# Reading the interface of a minibinder for an ascorbate-specific EIIA protein

The target is the ascorbate-specific PTS system EIIA component from Actinomycetes: MTATPDPVPSPELLGTRIAATDWTDAVRAAGQLLVDAGRCTTGYVEAMQDAVRDLGPYMVVAPGVAMPHARPESGVLAPGVAIVTLASPVAFGHAANDPVDLVIAFAAIDKDAHLATLQRIVSLIQDDATLGALRSAPDETTAAAILRDHHDPALNPSRSQQ

The starting design is a 72-residue minibinder: SESEEKEEQLKRDMAKLKKAQEEVVKTVKEKGLNLEETREYIEEEAKKLDKETDLALDVIKIILLDAVLMSQ

Computed backbone of the complex, before any changes:
């Protein structure tokens, strides 16, 4: 692991146009990327699904965007962010923000990392142009490039005019 | 630039939320609030912060609720 978590997911933590039949499947799809990358256990993915069942869809924080997560002790092994776009949107049950087509699952090891990760995700979801580009990305390489441009917009002069 | 101003505003807003997290956790513990009472309290606090920040209400709620859940 690097000394500082990379806020931009590498391609193995991205999924584009993923087929999911419902919100349970959508959470599993994003969570499995974290599992496959060694960032959490399958128990952590189950905990993320349990959070939706037990607490309701409070993690659906913007139109079309869900941020599944759970307590670190439920199975976080290393920090990570997985981002999945869905081929067809799914309902989580949120009165205002459903249906969801963008799932940003994260694992954080402690309270400070949790808040720092939330801040980075909020920065992303407030950028309508980046979200639109992500939703249209045909593959993980394209999605990664879009996220890299967002992560460091001050160093990309072509974006400063937007 | 606009992008730099948005980033600085987000940092200020998150600092406000971090302080609010501390007060919410303290209040929930001191008053022994159950989950439903906690959600109601968070709703009221989130509405105040919504007026003071550029953050969406649902974002504020998740930040405050997570702090309570992680403190238990």
């Amino acid at each position: 692991m690097t000394a500082t978590p990379d806020p931009v997911p590498s391609p193995e933590l991205l999924g584009t146009r993923i087929a999911a039949t419902d919100w349970t499947d959508a959470v599993r799809a994003a969570g499995q990327l974290l599992v496959d990358a060694g960032r959490c256990t399958t128990g952590y993915v189950e905990a993320m699904q349990d959070a939706v069942r037990d607490l309701g869809p409070y993690m659906v924080v913007a139109p079309g965007v869900a941020m599944p997560h759970a307590r670190p002790e439920s199975g976080v092994l290393a920090p990570g962010v997985a981002i999945v776009t869905l081929a067809s949107p799914v309902a989580f049950g949120h009165a205002a923000n459903d249906p969801v087509d963008l799932v940003i699952a994260f694992a954080a090891i402690d309270k400070d990392a949790h808040l720092a990760t939330l801040q980075r995700i909020v920065s992303l979801i407030q950028d309508d142009a980046t979200l639109g580009a992500l939703r249209s990305a045909p593959d993980e390489t394209t999605a990664a490039a879009i996220l890299r441009d967002h992560h460091d917009p001050a160093l990309n002069p072509s974006r400063s005019q937007q | 630039s606009e992008s730099e101003e948005k980033e600085e505003q987000l940092k200020r807003d998150m600092a406000k939320l971090k302080k609010a997290q501390e007060e919410v956790v303290k209040t929930v513990k001191e008053k022994g609030l159950n989950l439903e009472e906690t959600r109601e309290y968070i709703e009221e606090e989130a509405k105040k912060l919504d007026k003071e920040t550029d953050l969406a209400l649902d974002v504020i709620k998740i930040i405050l609720l997570d702090a309570v859940l992680m403190s238990q």

The target site pairs a helical face, including His114, Leu115, Leu118, Gln119 and Val122, with loops bearing Tyr58, Met59, Val61, Met67 and His69. The binder's first helix lays Leu10, Met14 and Lys18 along the helical face. Its third helix sets Ile62 against the loops, while its Asp66 hydrogen-bonds to the target's Tyr58, His69 and His114.

All structures and binding effects here are computed, and none is measured.

## L10Y + V59F

Q: Does L10Y + V59F make this binder stickier to the target?

A: No, it is predicted to be far less sticky. Binder Tyr10 hydrogen-bonds to target Gln119 and reaches Ala154, Leu155 and Pro157, but leaves Ser123. Binder Phe59 keeps target Val122 and adds Gln119. The binder shifts, and its Asp58 loses target Val61 and Asn97. The larger rings may force this movement, though neither can be blamed alone. The start remains the running best.

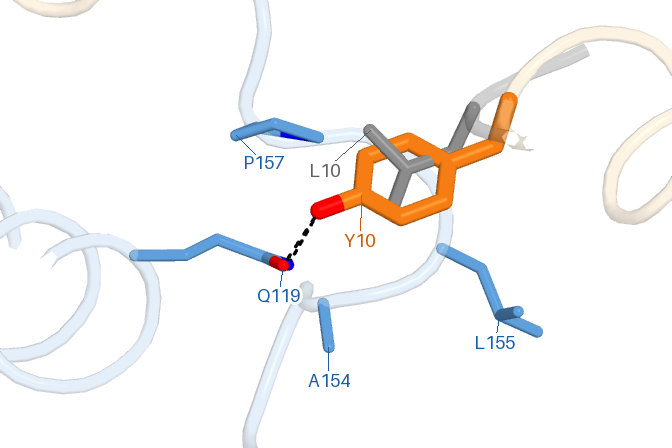
L10Y near target Gln119, Ala154, Leu155 and Pro157, with the old binder overlaid on the new pose, the old side chain gray, the new orange and target residues blue. Dashes in these pictures mark polar contacts in a single prediction; the text follows the consensus of the predictions, so the two can differ.

## D58G

Q: In which direction does D58G shift affinity?

A: Sharply downward, in the prediction. On the binder's third helix, Asp58 rests against target Val61 and hydrogen-bonds to Asn97, whereas glycine only grazes Val61. Binder Leu10 and Met14 also lose contacts. Removing the side chain probably costs packing and may loosen the helix, so Asp58 stays.

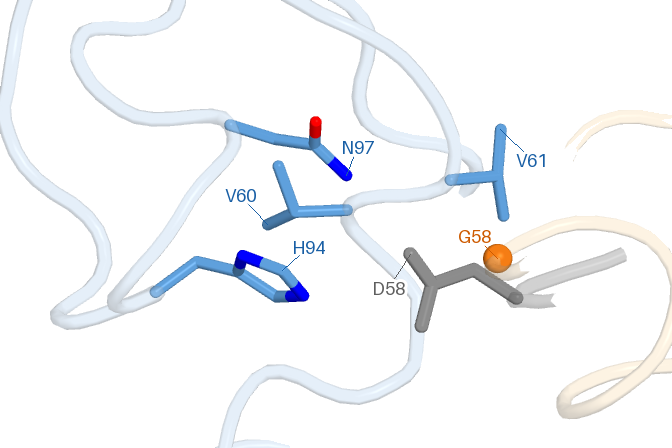
D58G beside target Val60, Val61, His94 and Asn97.

## E2R + L65V

Q: How does the E2R + L65V mutant bind compared with the running best?

A: It is expected to bind about equally well. Binder position 2 makes no lasting contact with either charge, and Val65 meets target Tyr58 as leucine does, so the shorter side chain seems sufficient. Neither mutation is kept.

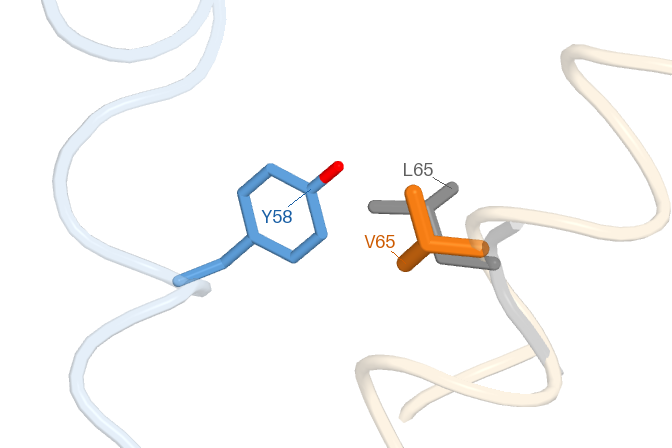
L65V beside target Tyr58.

## D54G

Q: Will D54G let the binder engage the target more strongly?

A: Yes, stronger binding is predicted. This binder loop residue only brushes target Gln126 before and after, so contacts do not explain the gain. Glycine may ease the turn into the third helix. This mutant becomes the running best.

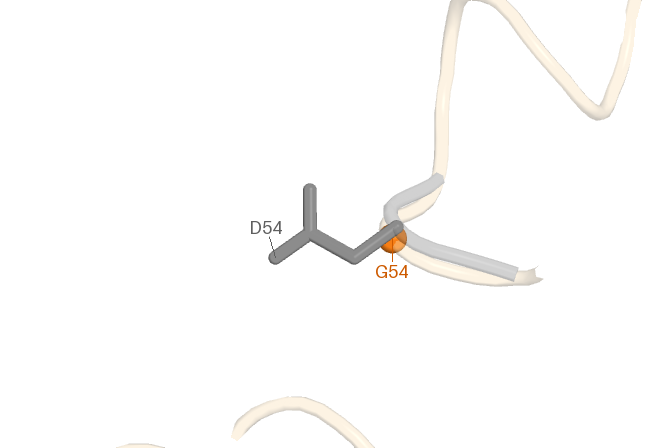
D54G, with no target residue close enough to be drawn.

## L69M + M70L

Q: Does the L69M + M70L mutant lose or gain affinity?

A: Neither, as modelled. Near the end of the binder's third helix, position 69 goes from glancing contacts to a backbone hydrogen bond with target Arg71. Binder Leu70 keeps target His114 but gives up Pro72 and Lys111. These changes may offset each other, and neither is carried forward.

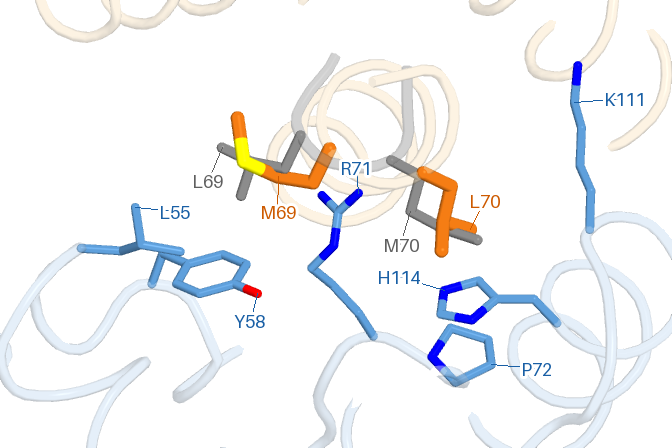
L69M + M70L among target residues including Arg71, Pro72, Lys111 and His114.

## G54I + D66T

Q: Does G54I + D66T sacrifice binding strength?

A: Yes, predicted strength falls greatly. The binder cannot be placed reliably, so its new contacts are unknown. Threonine lacks the charge and reach that probably suit binder Asp66 to target Tyr58, His69 and His114, while isoleucine replaces the favorable loop glycine. Either could be responsible, and both are dropped.

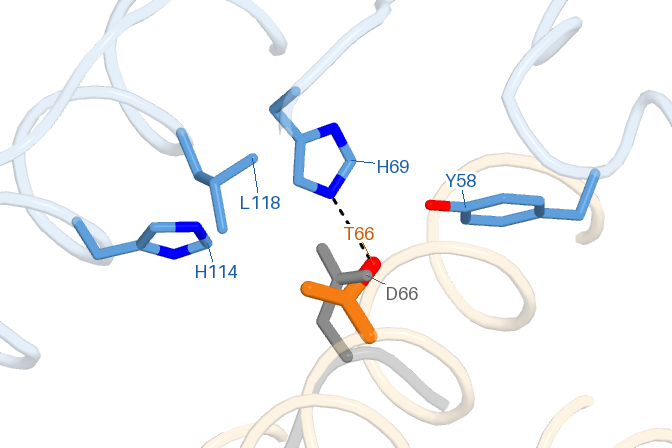
D66T with target Tyr58, His69, His114 and Leu118.

## M14F + D50A

Q: Is the binder stickier with M14F + D50A?

A: Yes, it is computed to be stickier. Binder Met14 touches target Leu115 and Gln119, and phenylalanine extends that coverage to Leu118 and Val122. Binder position 50, on the second helix, has no stable contact either way. A ring covering this largely hydrophobic patch is the likelier cause, although it is not tested alone. Both mutations join the running best.

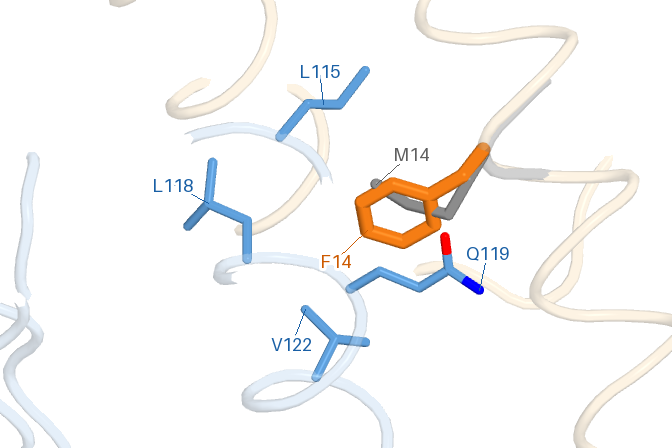
M14F beside target Leu115, Leu118, Gln119 and Val122.

## K18I

Q: Which way does K18I move affinity?

A: Downward; predicted affinity drops. Binder Lys18 and Ile18 both lie against target Leu115, so the contacts offer little explanation. A long, positive side chain may suit the nearby acidic target Asp112 better than a branched hydrophobic one. Lys18 stays.

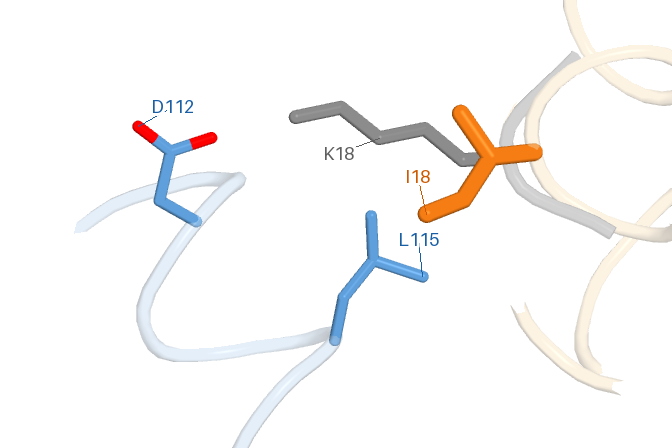
K18I near target Asp112 and Leu115.

## K11L + F14L

Q: How does binding of the K11L + F14L mutant compare with the running best?

A: It is predicted to be much weaker. Binder Leu14 has no steady hold on the helical patch that phenylalanine covers, and Leu11 loses lysine's faint touch on target Gln119. Binder Glu7 and Leu10 lose contacts too, suggesting that the first helix sits less securely without the ring. Neither mutation is kept.

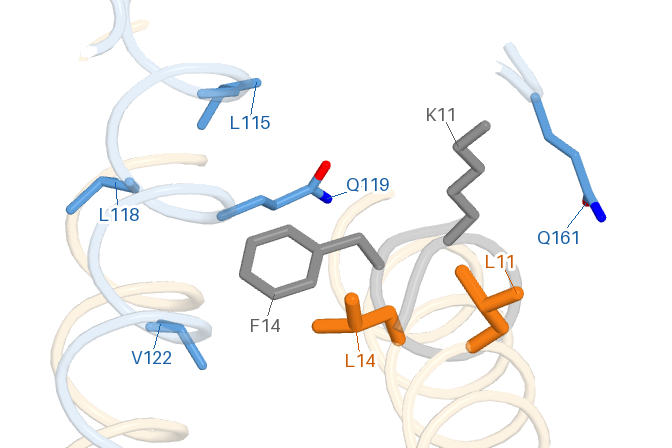
K11L + F14L with target residues including Leu115, Leu118, Gln119 and Val122.

## I62M + I63A

Q: Will I62M + I63A strengthen the binder's engagement?

A: Yes, the modelled engagement is stronger. Binder Met62 retains isoleucine's contacts with target Tyr58, Met59, Val61, Met67 and His69, and also reaches Leu118. Binder position 63 stays marginal, with alanine just skimming target Leu118. Flexible methionine may fill the pocket better, perhaps helped by a smaller neighbor. The pair enters the running best.

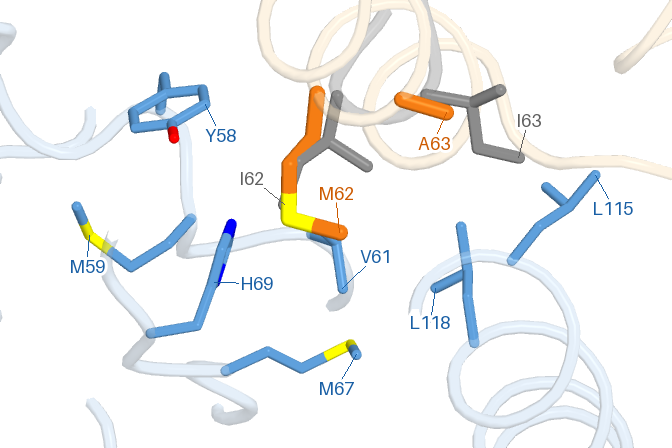
I62M + I63A among target Tyr58, Met59, Val61, Met67, His69, Leu115 and Leu118.

## K18R

Q: Is affinity gained or lost with K18R?

A: Neither gain nor loss is predicted. Binder Arg18 keeps the contact with target Leu115 and adds a salt bridge to Asp112. Such a bridge may earn little when water competes for both charges. The running best keeps lysine.

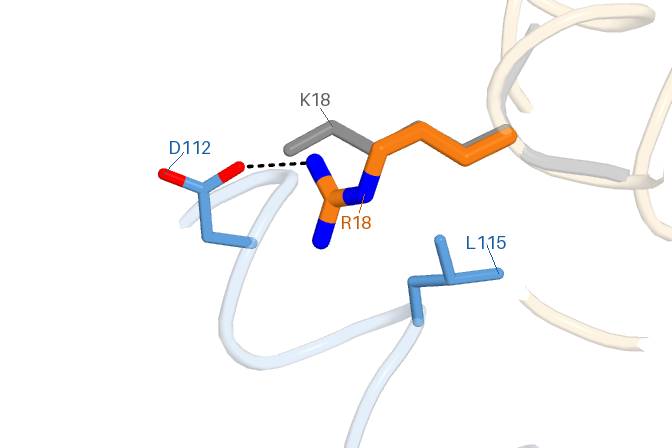
K18R near target Asp112 and Leu115.

## F14I + D66Q

Q: Does F14I + D66Q cost binding strength?

A: Yes, computed strength declines. Binder Ile14 lacks phenylalanine's reach to target Leu118 and Val122. Neutral binder Gln66 still hydrogen-bonds to target His69, but no longer to Tyr58 or His114. Both losses plausibly contribute, and the mutant is set aside.

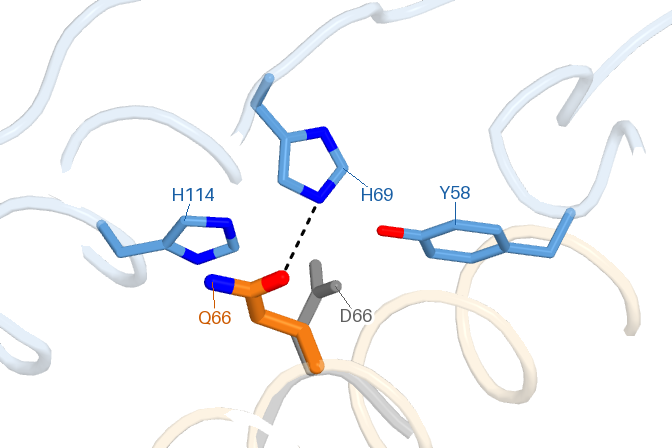
D66Q beside target Tyr58, His69 and His114.

## Q21W + D58M

Q: Does Q21W + D58M make the binder stickier?

A: No, it is expected to be about equally sticky. Binder Gln21 scarcely reaches target Leu115, while tryptophan leans on Lys111, His114 and Leu115. Binder Met58 loses the hydrogen bond to target Asn97 but, unlike glycine, stays against Val61. That packing may suffice, or tryptophan may mask a loss. Neither mutation is retained.

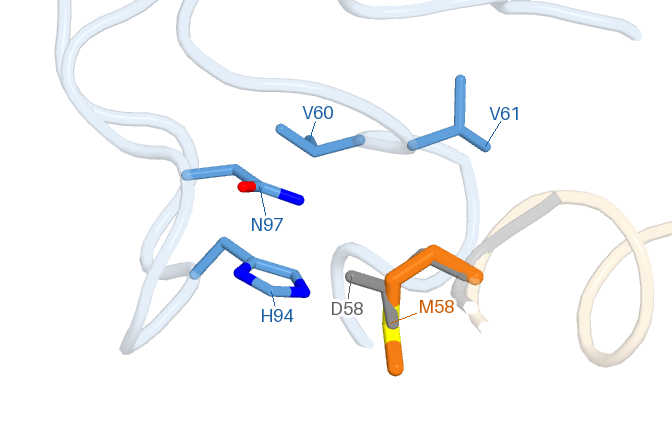
D58M beside target Val60, Val61, His94 and Asn97.

## L17W + M62L

Q: In which direction does L17W + M62L shift affinity?

A: Downward, according to the prediction. Binder Leu17 is peripheral, but tryptophan spreads over target Leu115, Leu118, Gln119 and Val122, while binder Phe14 loses target Leu115 and Leu118. The rings may compete for one patch. Binder Leu62 also misses target Met67, so the cause may be shared. The running best is unchanged.

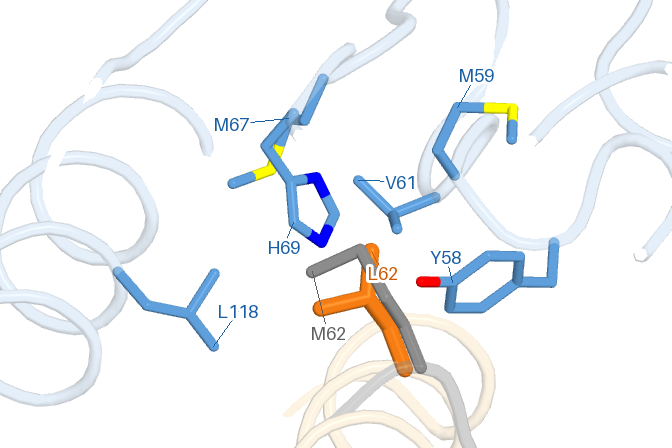
M62L among target Tyr58, Met59, Val61, Met67, His69 and Leu118.

## E7M + K11E

Q: How does the E7M + K11E mutant bind relative to the running best?

A: Its modelled binding is much the same. Binder position 7 has no persistent contact in either design, and position 11 only grazes target Gln119 whatever its charge. Both appear peripheral, and neither mutation is kept.

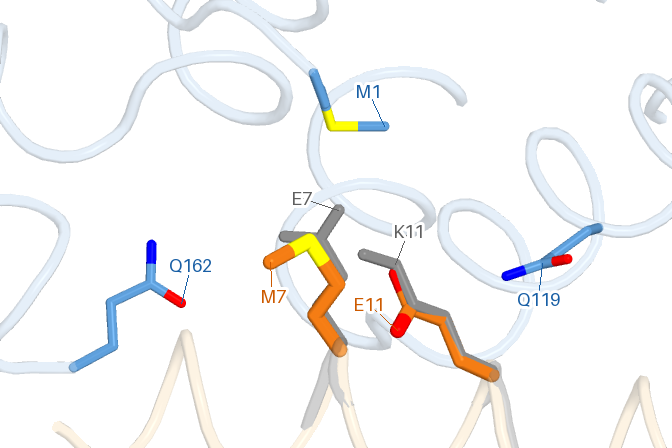
E7M + K11E with target Met1, Gln119 and Gln162.

## S1A + F14Y

Q: Will S1A + F14Y let the binder hold the target more strongly?

A: No, a weaker hold is predicted. Binder Ala1 loses only a faint touch on target Ser160, whereas binder Tyr14 keeps target Gln119 but leaves Leu115, Leu118 and Val122. The added hydroxyl probably suits this hydrophobic patch poorly, though it is not tested alone. Both mutations are dropped.

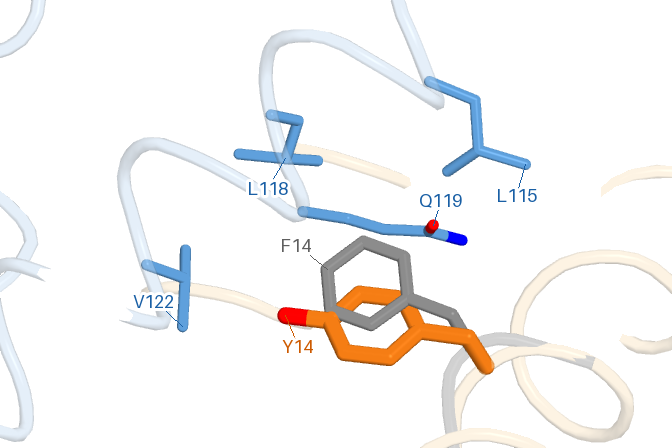
F14Y beside target Leu115, Leu118, Gln119 and Val122.

## M14F + D50A + D54G + I62M + I63A

The best design overall carries these mutations and is predicted to bind far better than the start, with a confidently modelled interface: SESEEKEEQLKRDFAKLKKAQEEVVKTVKEKGLNLEETREYIEEEAKKLAKETGLALDVIKMALLDAVLMSQ

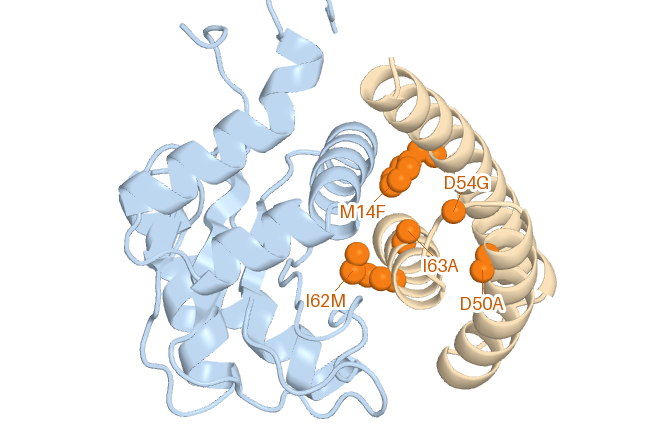
The final complex, with the target pale blue, the binder pale orange and side chains that differ from the start as orange spheres.

## What this target wants from a binder

The predictions favor hydrophobic anchors together with a polar one. Binder Phe14 covers target Leu115, Leu118 and Val122; binder Met62, paired with a small Ala63, spans the target's loop pocket and Leu118; and binder Asp66 hydrogen-bonds to target Tyr58, His69 and His114. These preferences are inferred from paired mutations.

Around those anchors, the predictions favor glycine at binder position 54, lysine or arginine at 18, and a side chain at 58 that reaches target Val61. They disfavor glycine at 58 and isoleucine at 18, along with mutants that replace Phe14 or Asp66, add rings at 10 and 59 together, or combine Trp17 with Leu62. Extra bulk appears most useful when it extends the existing contacts without displacing them.